# Side-chain swaps in a minibinder against a Bacillota methyltransferase

The target is methylphosphotriester-DNA--protein-cysteine S-methyltransferase from Bacillota.

Target sequence: MTQYIDLHYNEDLSIDNIAQHFNISTGYLSRYFKSHLNVTVKEYLIAVRLKKARQDVLFSNYTILEIAYLHGFPNLKSFINAFKKVYHDTPAKYREKVRK

Starting binder sequence: PRREARRLGRRLDRIVARARRYNTPGNASEFRILMVLYLDAKELQRAVRTERSLRRFRIEYDTLRDAFLAWIREARAAQ

All structures and binding outcomes described here are predicted computationally; none is measured.

## T63A

Binder T63, in helix 3, hydrogen-bonds to target R54 and rests against R54 and Y87. In predicted binding, the T63A variant is improved, and it becomes the parent, the design on which further swaps are made. A63 keeps only the packing with R54, while binder I59 gains a backbone hydrogen bond to R54 and contact with target F59. The smaller side chain may let helix 3 settle differently, outweighing lost contacts with target V86 and Y87.

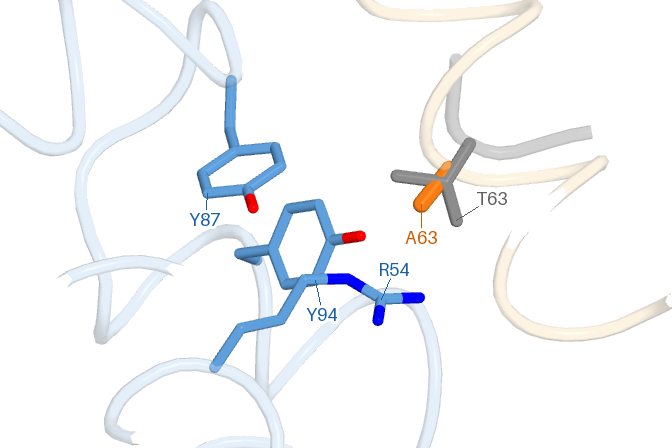
T63A, with the old side chain in gray, the new in orange, and target R54, Y87 and Y94 in blue. These views use one predicted model apiece and draw its polar contacts as dashes; the discussion ignores those that don't recur across predictions.

## E43P

The binder's E43, in helix 2, has no lasting contact with the target. The swap leaves the modelled complex about as stable as before and is not kept. Proline also stays clear of the target, and binder A63 loses contact with target R54. Distance from the interface may explain why a helix-disrupting residue is tolerated.

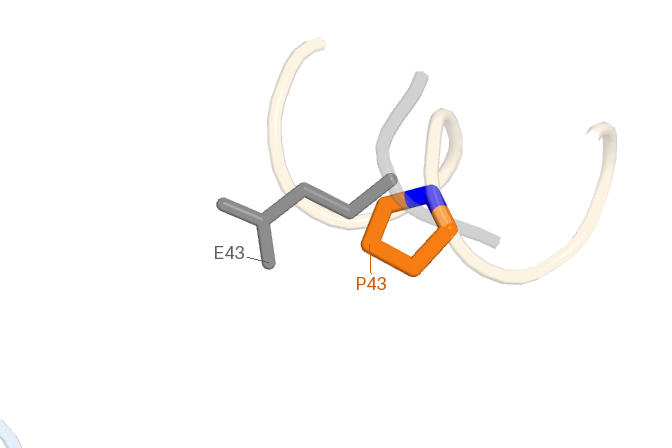
E43P on the binder, with no target residue near enough to draw.

## E60R

Binder E60, in helix 3, forms a salt bridge with target R54 and a hydrogen bond with Q55. The variant's predicted affinity sinks far below the parent's. No reliable binding pose emerges, probably because arginine replaces attraction with repulsion beside the target's positive R54 and K51.

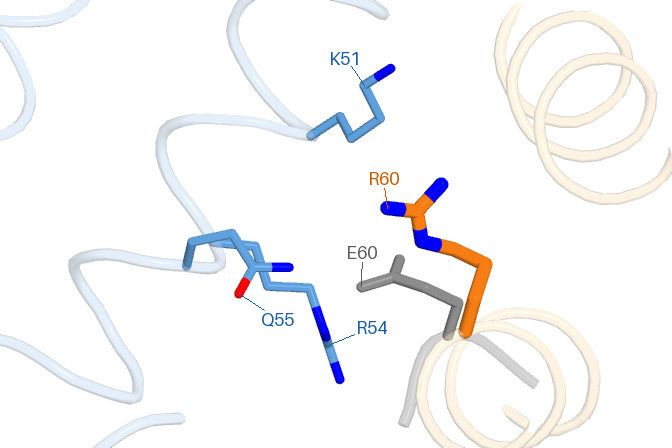
E60R beside target K51, R54 and Q55.

## R32Q, I33V, E60D and E74D

In helix 2, binder R32 touches target V39 and salt-bridges E43, while I33 lies against target E43, I46 and A47. In helix 3, E60 engages target R54 and Q55, and E74 hydrogen-bonds to target H88. Predicted binding is severely impaired, and the binder cannot be placed with confidence. Every swap shortens a side chain, so lost reach may add to the loss of R32's charge.

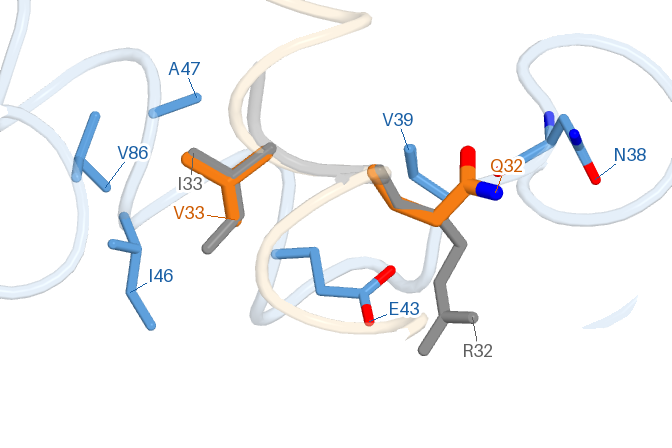
I33V and R32Q near target V39, E43, I46 and A47.

## A67M, R73I and E74R

Along binder helix 3, A67 grazes target V86 and Y87, R73 has no steady partner, and E74 bonds to target H88. Together the swaps strongly destabilize the modelled complex, leaving its geometry uncertain. Methionine may crowd the interface, or arginine may suit H88 poorly.

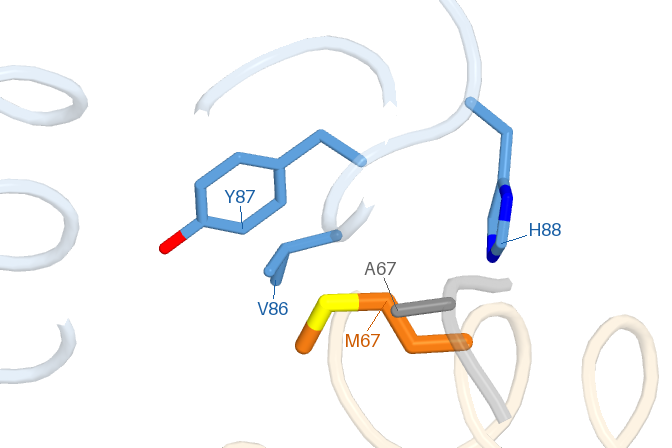
A67M beside target V86, Y87 and H88.

## S29A, E30R and A70S

In helix 2, binder S29 hydrogen-bonds to target E43 and E30 brushes target K85; in helix 3, A70 leans on target H88. Affinity is expected to fall well below the parent's. With no dependable pose, explanations are tentative: alanine lacks the bonding hydroxyl, and arginine brings a like charge toward K85.

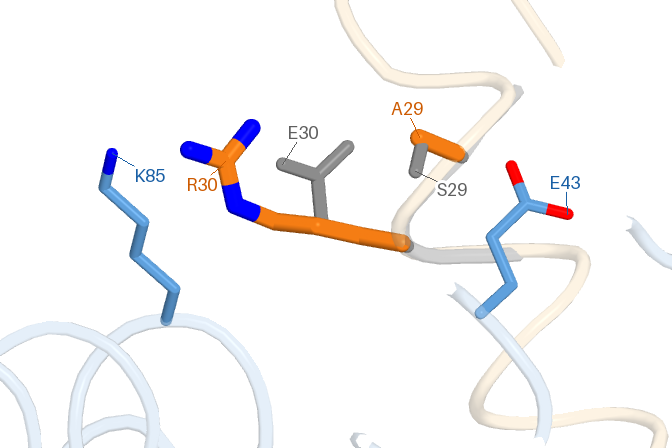
E30R and S29A with target E43 and K85.

## L37P, D40S and E60G

In helix 2, binder L37 sits against target A47 and K51, and D40 salt-bridges K51; binder E60 holds target R54 and Q55. In computed binding, the variant is greatly impaired, with no trustworthy pose. Proline may distort the contact helix while both salt bridges are removed, but these effects cannot be separated.

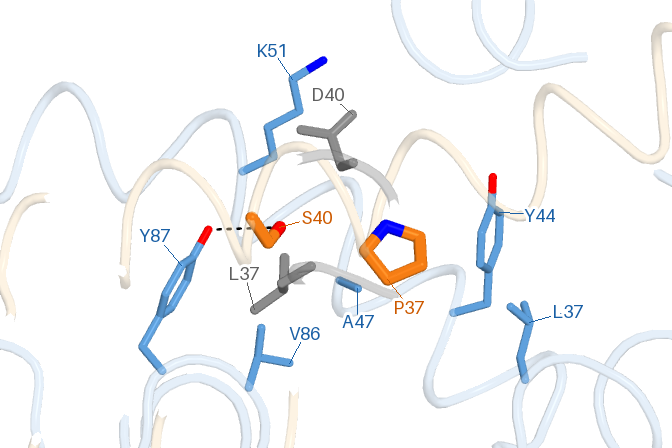
Binder L37P and D40S near target Y44, A47, K51 and Y87.

## Y61F

Binder Y61, in helix 3, makes no persistent target contact. The swap leaves the predicted stability of the complex essentially unchanged, and the parent stays. F61 gains no partner, suggesting that the hydroxyl matters little to binding.

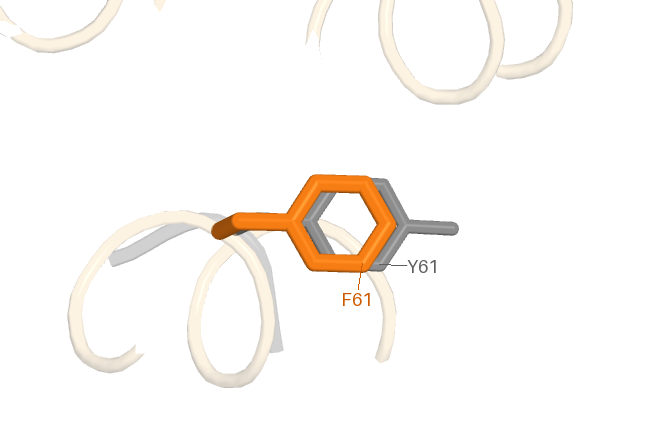
Y61F, with no target residue within drawing range.

## E30F, I33A and I59P

Binder E30 skims target K85, I33 covers target E43, I46 and A47, and I59, in helix 3, meets target R54 and F59. Predicted affinity drops far beneath the parent's, and no clear pose is found. Alanine plausibly leaves a gap in the nonpolar contact, while proline may disturb helix 3.

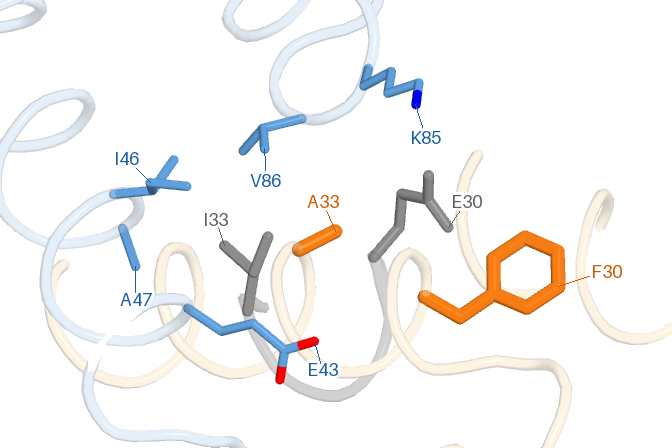
I33A and E30F near target E43, I46, A47 and K85.

## R32W, V36E, A63S and A67I

Binder R32 pairs with target E43, and V36, also in helix 2, nestles against target V39, Y44 and A47. Binder A63 touches target R54, while A67 just reaches target V86 and Y87. The combination sharply destabilizes the computed complex, and the binder's placement is unresolved. Burying a charge at position 36 and removing R32's salt bridge are both possible causes.

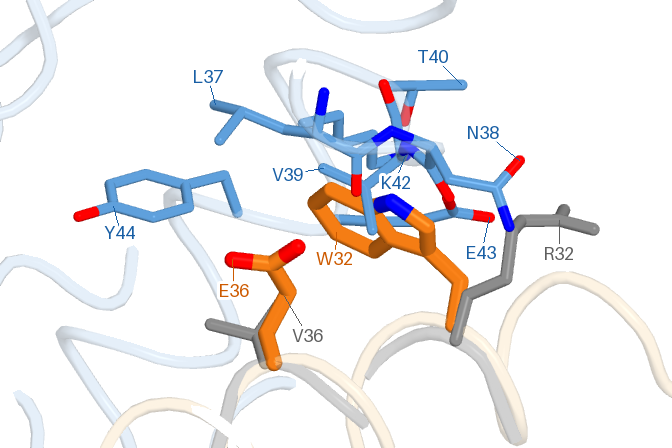
R32W and V36E, laid onto the parent's pose, near target V39, E43 and Y44.

## R11E, D40S and A70G

Binder R11, in helix 1, has no steady target partner, D40 salt-bridges target K51, and A70 rests on target H88. Predicted binding is improved, and all three swaps pass into the new parent. S40 hydrogen-bonds to K51. G70 hardly meets H88 and binder E74 stops packing against it, but binder A67 and W71 gain backbone hydrogen bonds to that histidine. Removing a methyl group may let H88 approach the helix, although no swap is tested alone.

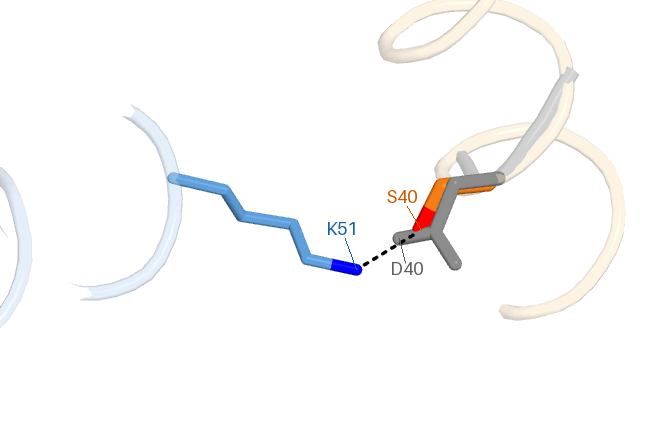
D40S beside target K51.

## S29K, S40A, I59G and A67V

Binder S29 and S40 hydrogen-bond to target E43 and K51, respectively, while I59 and A67 make backbone bonds to target R54 and H88. The variant's expected affinity lies far below the parent's. Of these bonds, only the one to H88 survives, and binder A63 loses its contact with R54. V67 now presses against target V86 and Y87, but added packing apparently cannot replace the polar contacts.

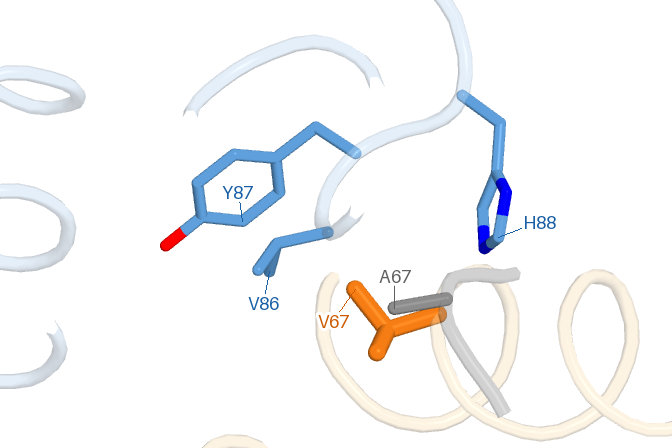
A67V with target V86, Y87 and H88.

## R32H, S40R, I59F and E74H

Binder R32 salt-bridges target E43, while S40, I59 and E74 hydrogen-bond to target K51, R54 and H88, respectively. Modelled binding is heavily impaired. H32 hydrogen-bonds to E43, R40 turns to target D6 and Y44, F59 spreads over target R54, L58 and F59, and H74 rests against H88. These contacts seem not to compensate for the original salt bridge and hydrogen bonds.

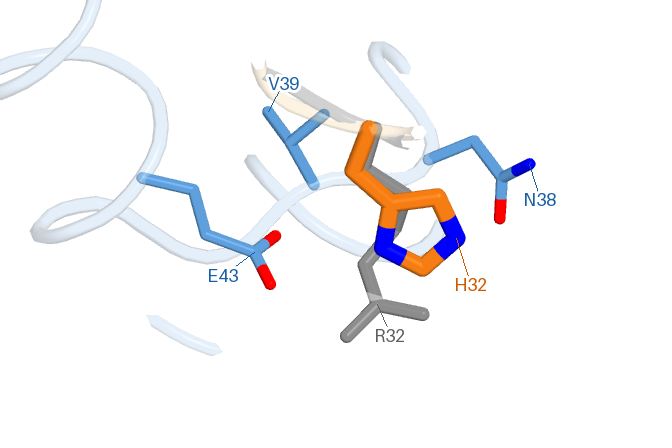
R32H near target N38, V39 and E43.

## W71F

Binder W71, in helix 3, makes a backbone hydrogen bond to target H88. The swap leaves the complex about equally stable in prediction and is not carried forward. F71 keeps the bond, which presumably does not need the indole ring. Binder E74 loses its bond to H88, while E30 gains contact with target K85.

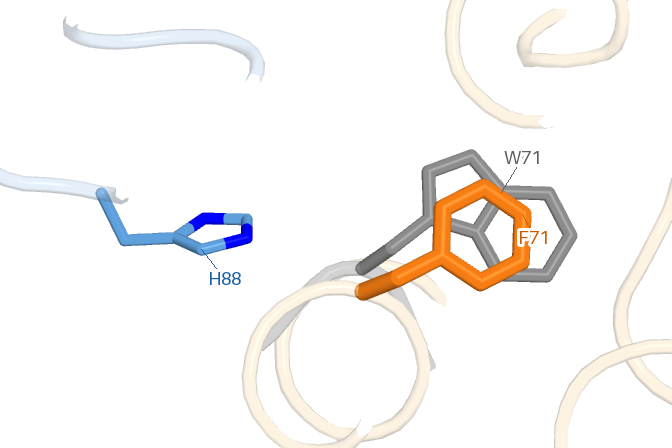
W71F beside target H88.

## I33E, I59P, D66E and A67K

Binder I33 packs against target E43, I46 and A47. In helix 3, I59 bonds to target R54, D66 grazes target H88, and A67 bonds to that histidine. Computed affinity falls far short of the parent's, with no credible pose. A glutamate facing target E43 and its nonpolar neighbours is a likely liability, as is proline within the helix.

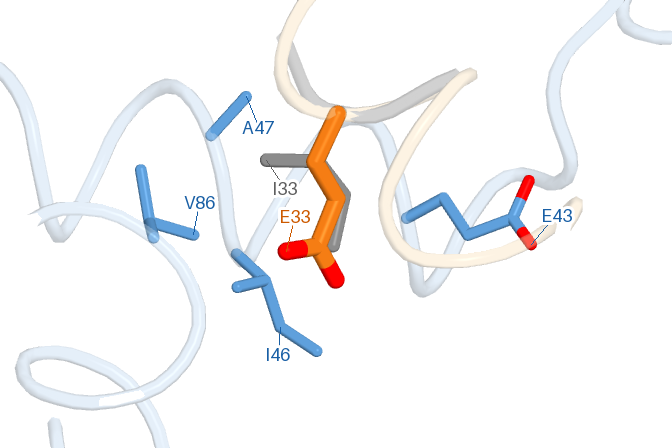
I33E, laid onto the parent's pose, near target E43, I46, A47 and V86.

## R3H, N23V, E30A and R76K

Binder R3 in helix 1, N23 in a loop and R76 in helix 3 lack steady target contacts, and E30 only brushes target K85. In predicted binding the variant is improved, and it becomes the parent. A30 now packs against K85, while the other three remain off the interface. A compact, helix-favouring residue may fit better here, though the distant swaps could also contribute.

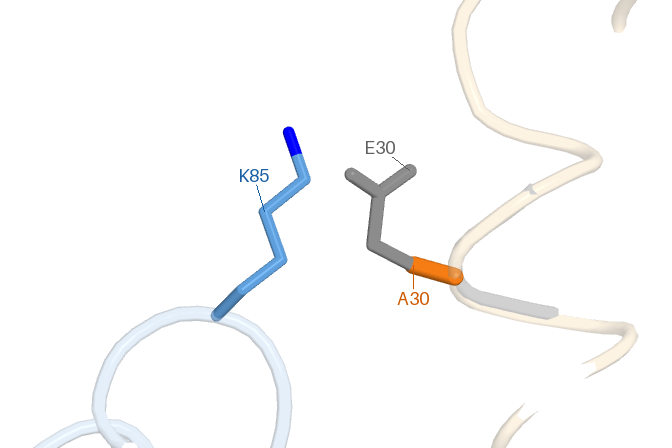
E30A beside target K85.

## L37M, W71Y and E74D

Binder L37 contacts target A47 and K51, and W71 and E74 both bond to target H88. The swaps destabilize the predicted complex. Both H88 bonds persist, and M37 keeps A47 but exchanges K51 for target L50, V86 and Y87. Binder I59 and E60 lose their bonds to target R54, suggesting a shift that weakens this anchor.

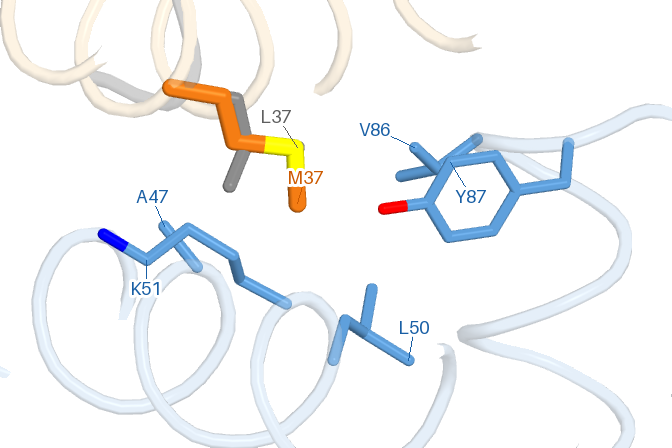
L37M among target A47, L50, K51, V86 and Y87.

## R32Q, S40W and I59R

Binder R32 salt-bridges target E43, while S40 and I59 hydrogen-bond to target K51 and R54. The variant's affinity is predicted to sink below the parent's. W40 covers target Y44, A47, V48 and K51, Q32 merely touches E43, and R59 lies against target F59. All three polar links are gone, and broader packing again appears a poor exchange.

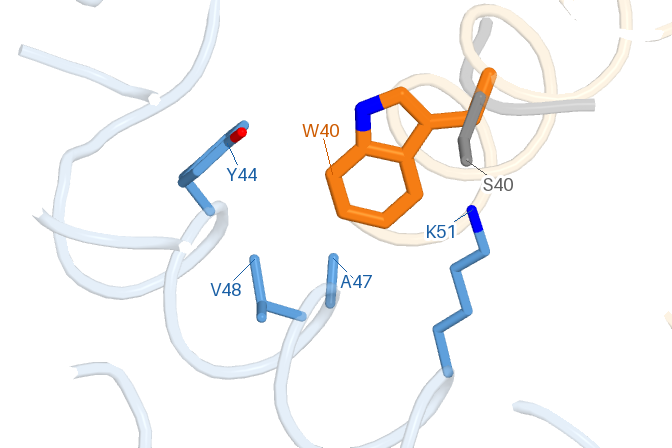
S40W against target Y44, A47, V48 and K51.

## The resulting design and the target's preferences

The best design carries T63A, then R11E, D40S and A70G, then R3H, N23V, E30A and R76K. It is predicted to bind far better than the start, with a confidently modelled interface.

Final binder sequence: PRHEARRLGRELDRIVARARRYVTPGNASAFRILMVLYLSAKELQRAVRTERSLRRFRIEYDALRDAFLGWIREAKAAQ

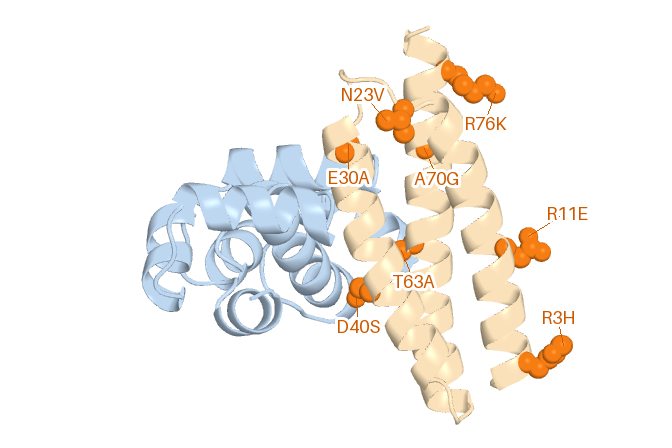
The final complex, with the target pale blue, the binder pale orange and side chains that differ from the start as orange spheres.

On binder helix 2, the predictions favor nonpolar I33, V36 and L37 around target A47, flanked by polar contacts: S29 and positively charged R32 with target E43, and a small hydrogen-bonding residue at position 40 with target K51. Alanine at position 30 suits target K85.

On helix 3, they favor glutamate at position 60 and alanine at 63, both facing target R54; these two preferences rest on single swaps, whereas the others are inferred from combinations and contacts. Small residues at 67 and 70, together with E74, accommodate target H88, and binder positions 59, 67 and 71 contribute backbone hydrogen bonds.

The predictions disfavor a positive charge at position 60 and, less directly, charges at 33 or 36, proline at contacting helical positions, and bulkier packing gained at the expense of bonds to target E43, K51 and R54.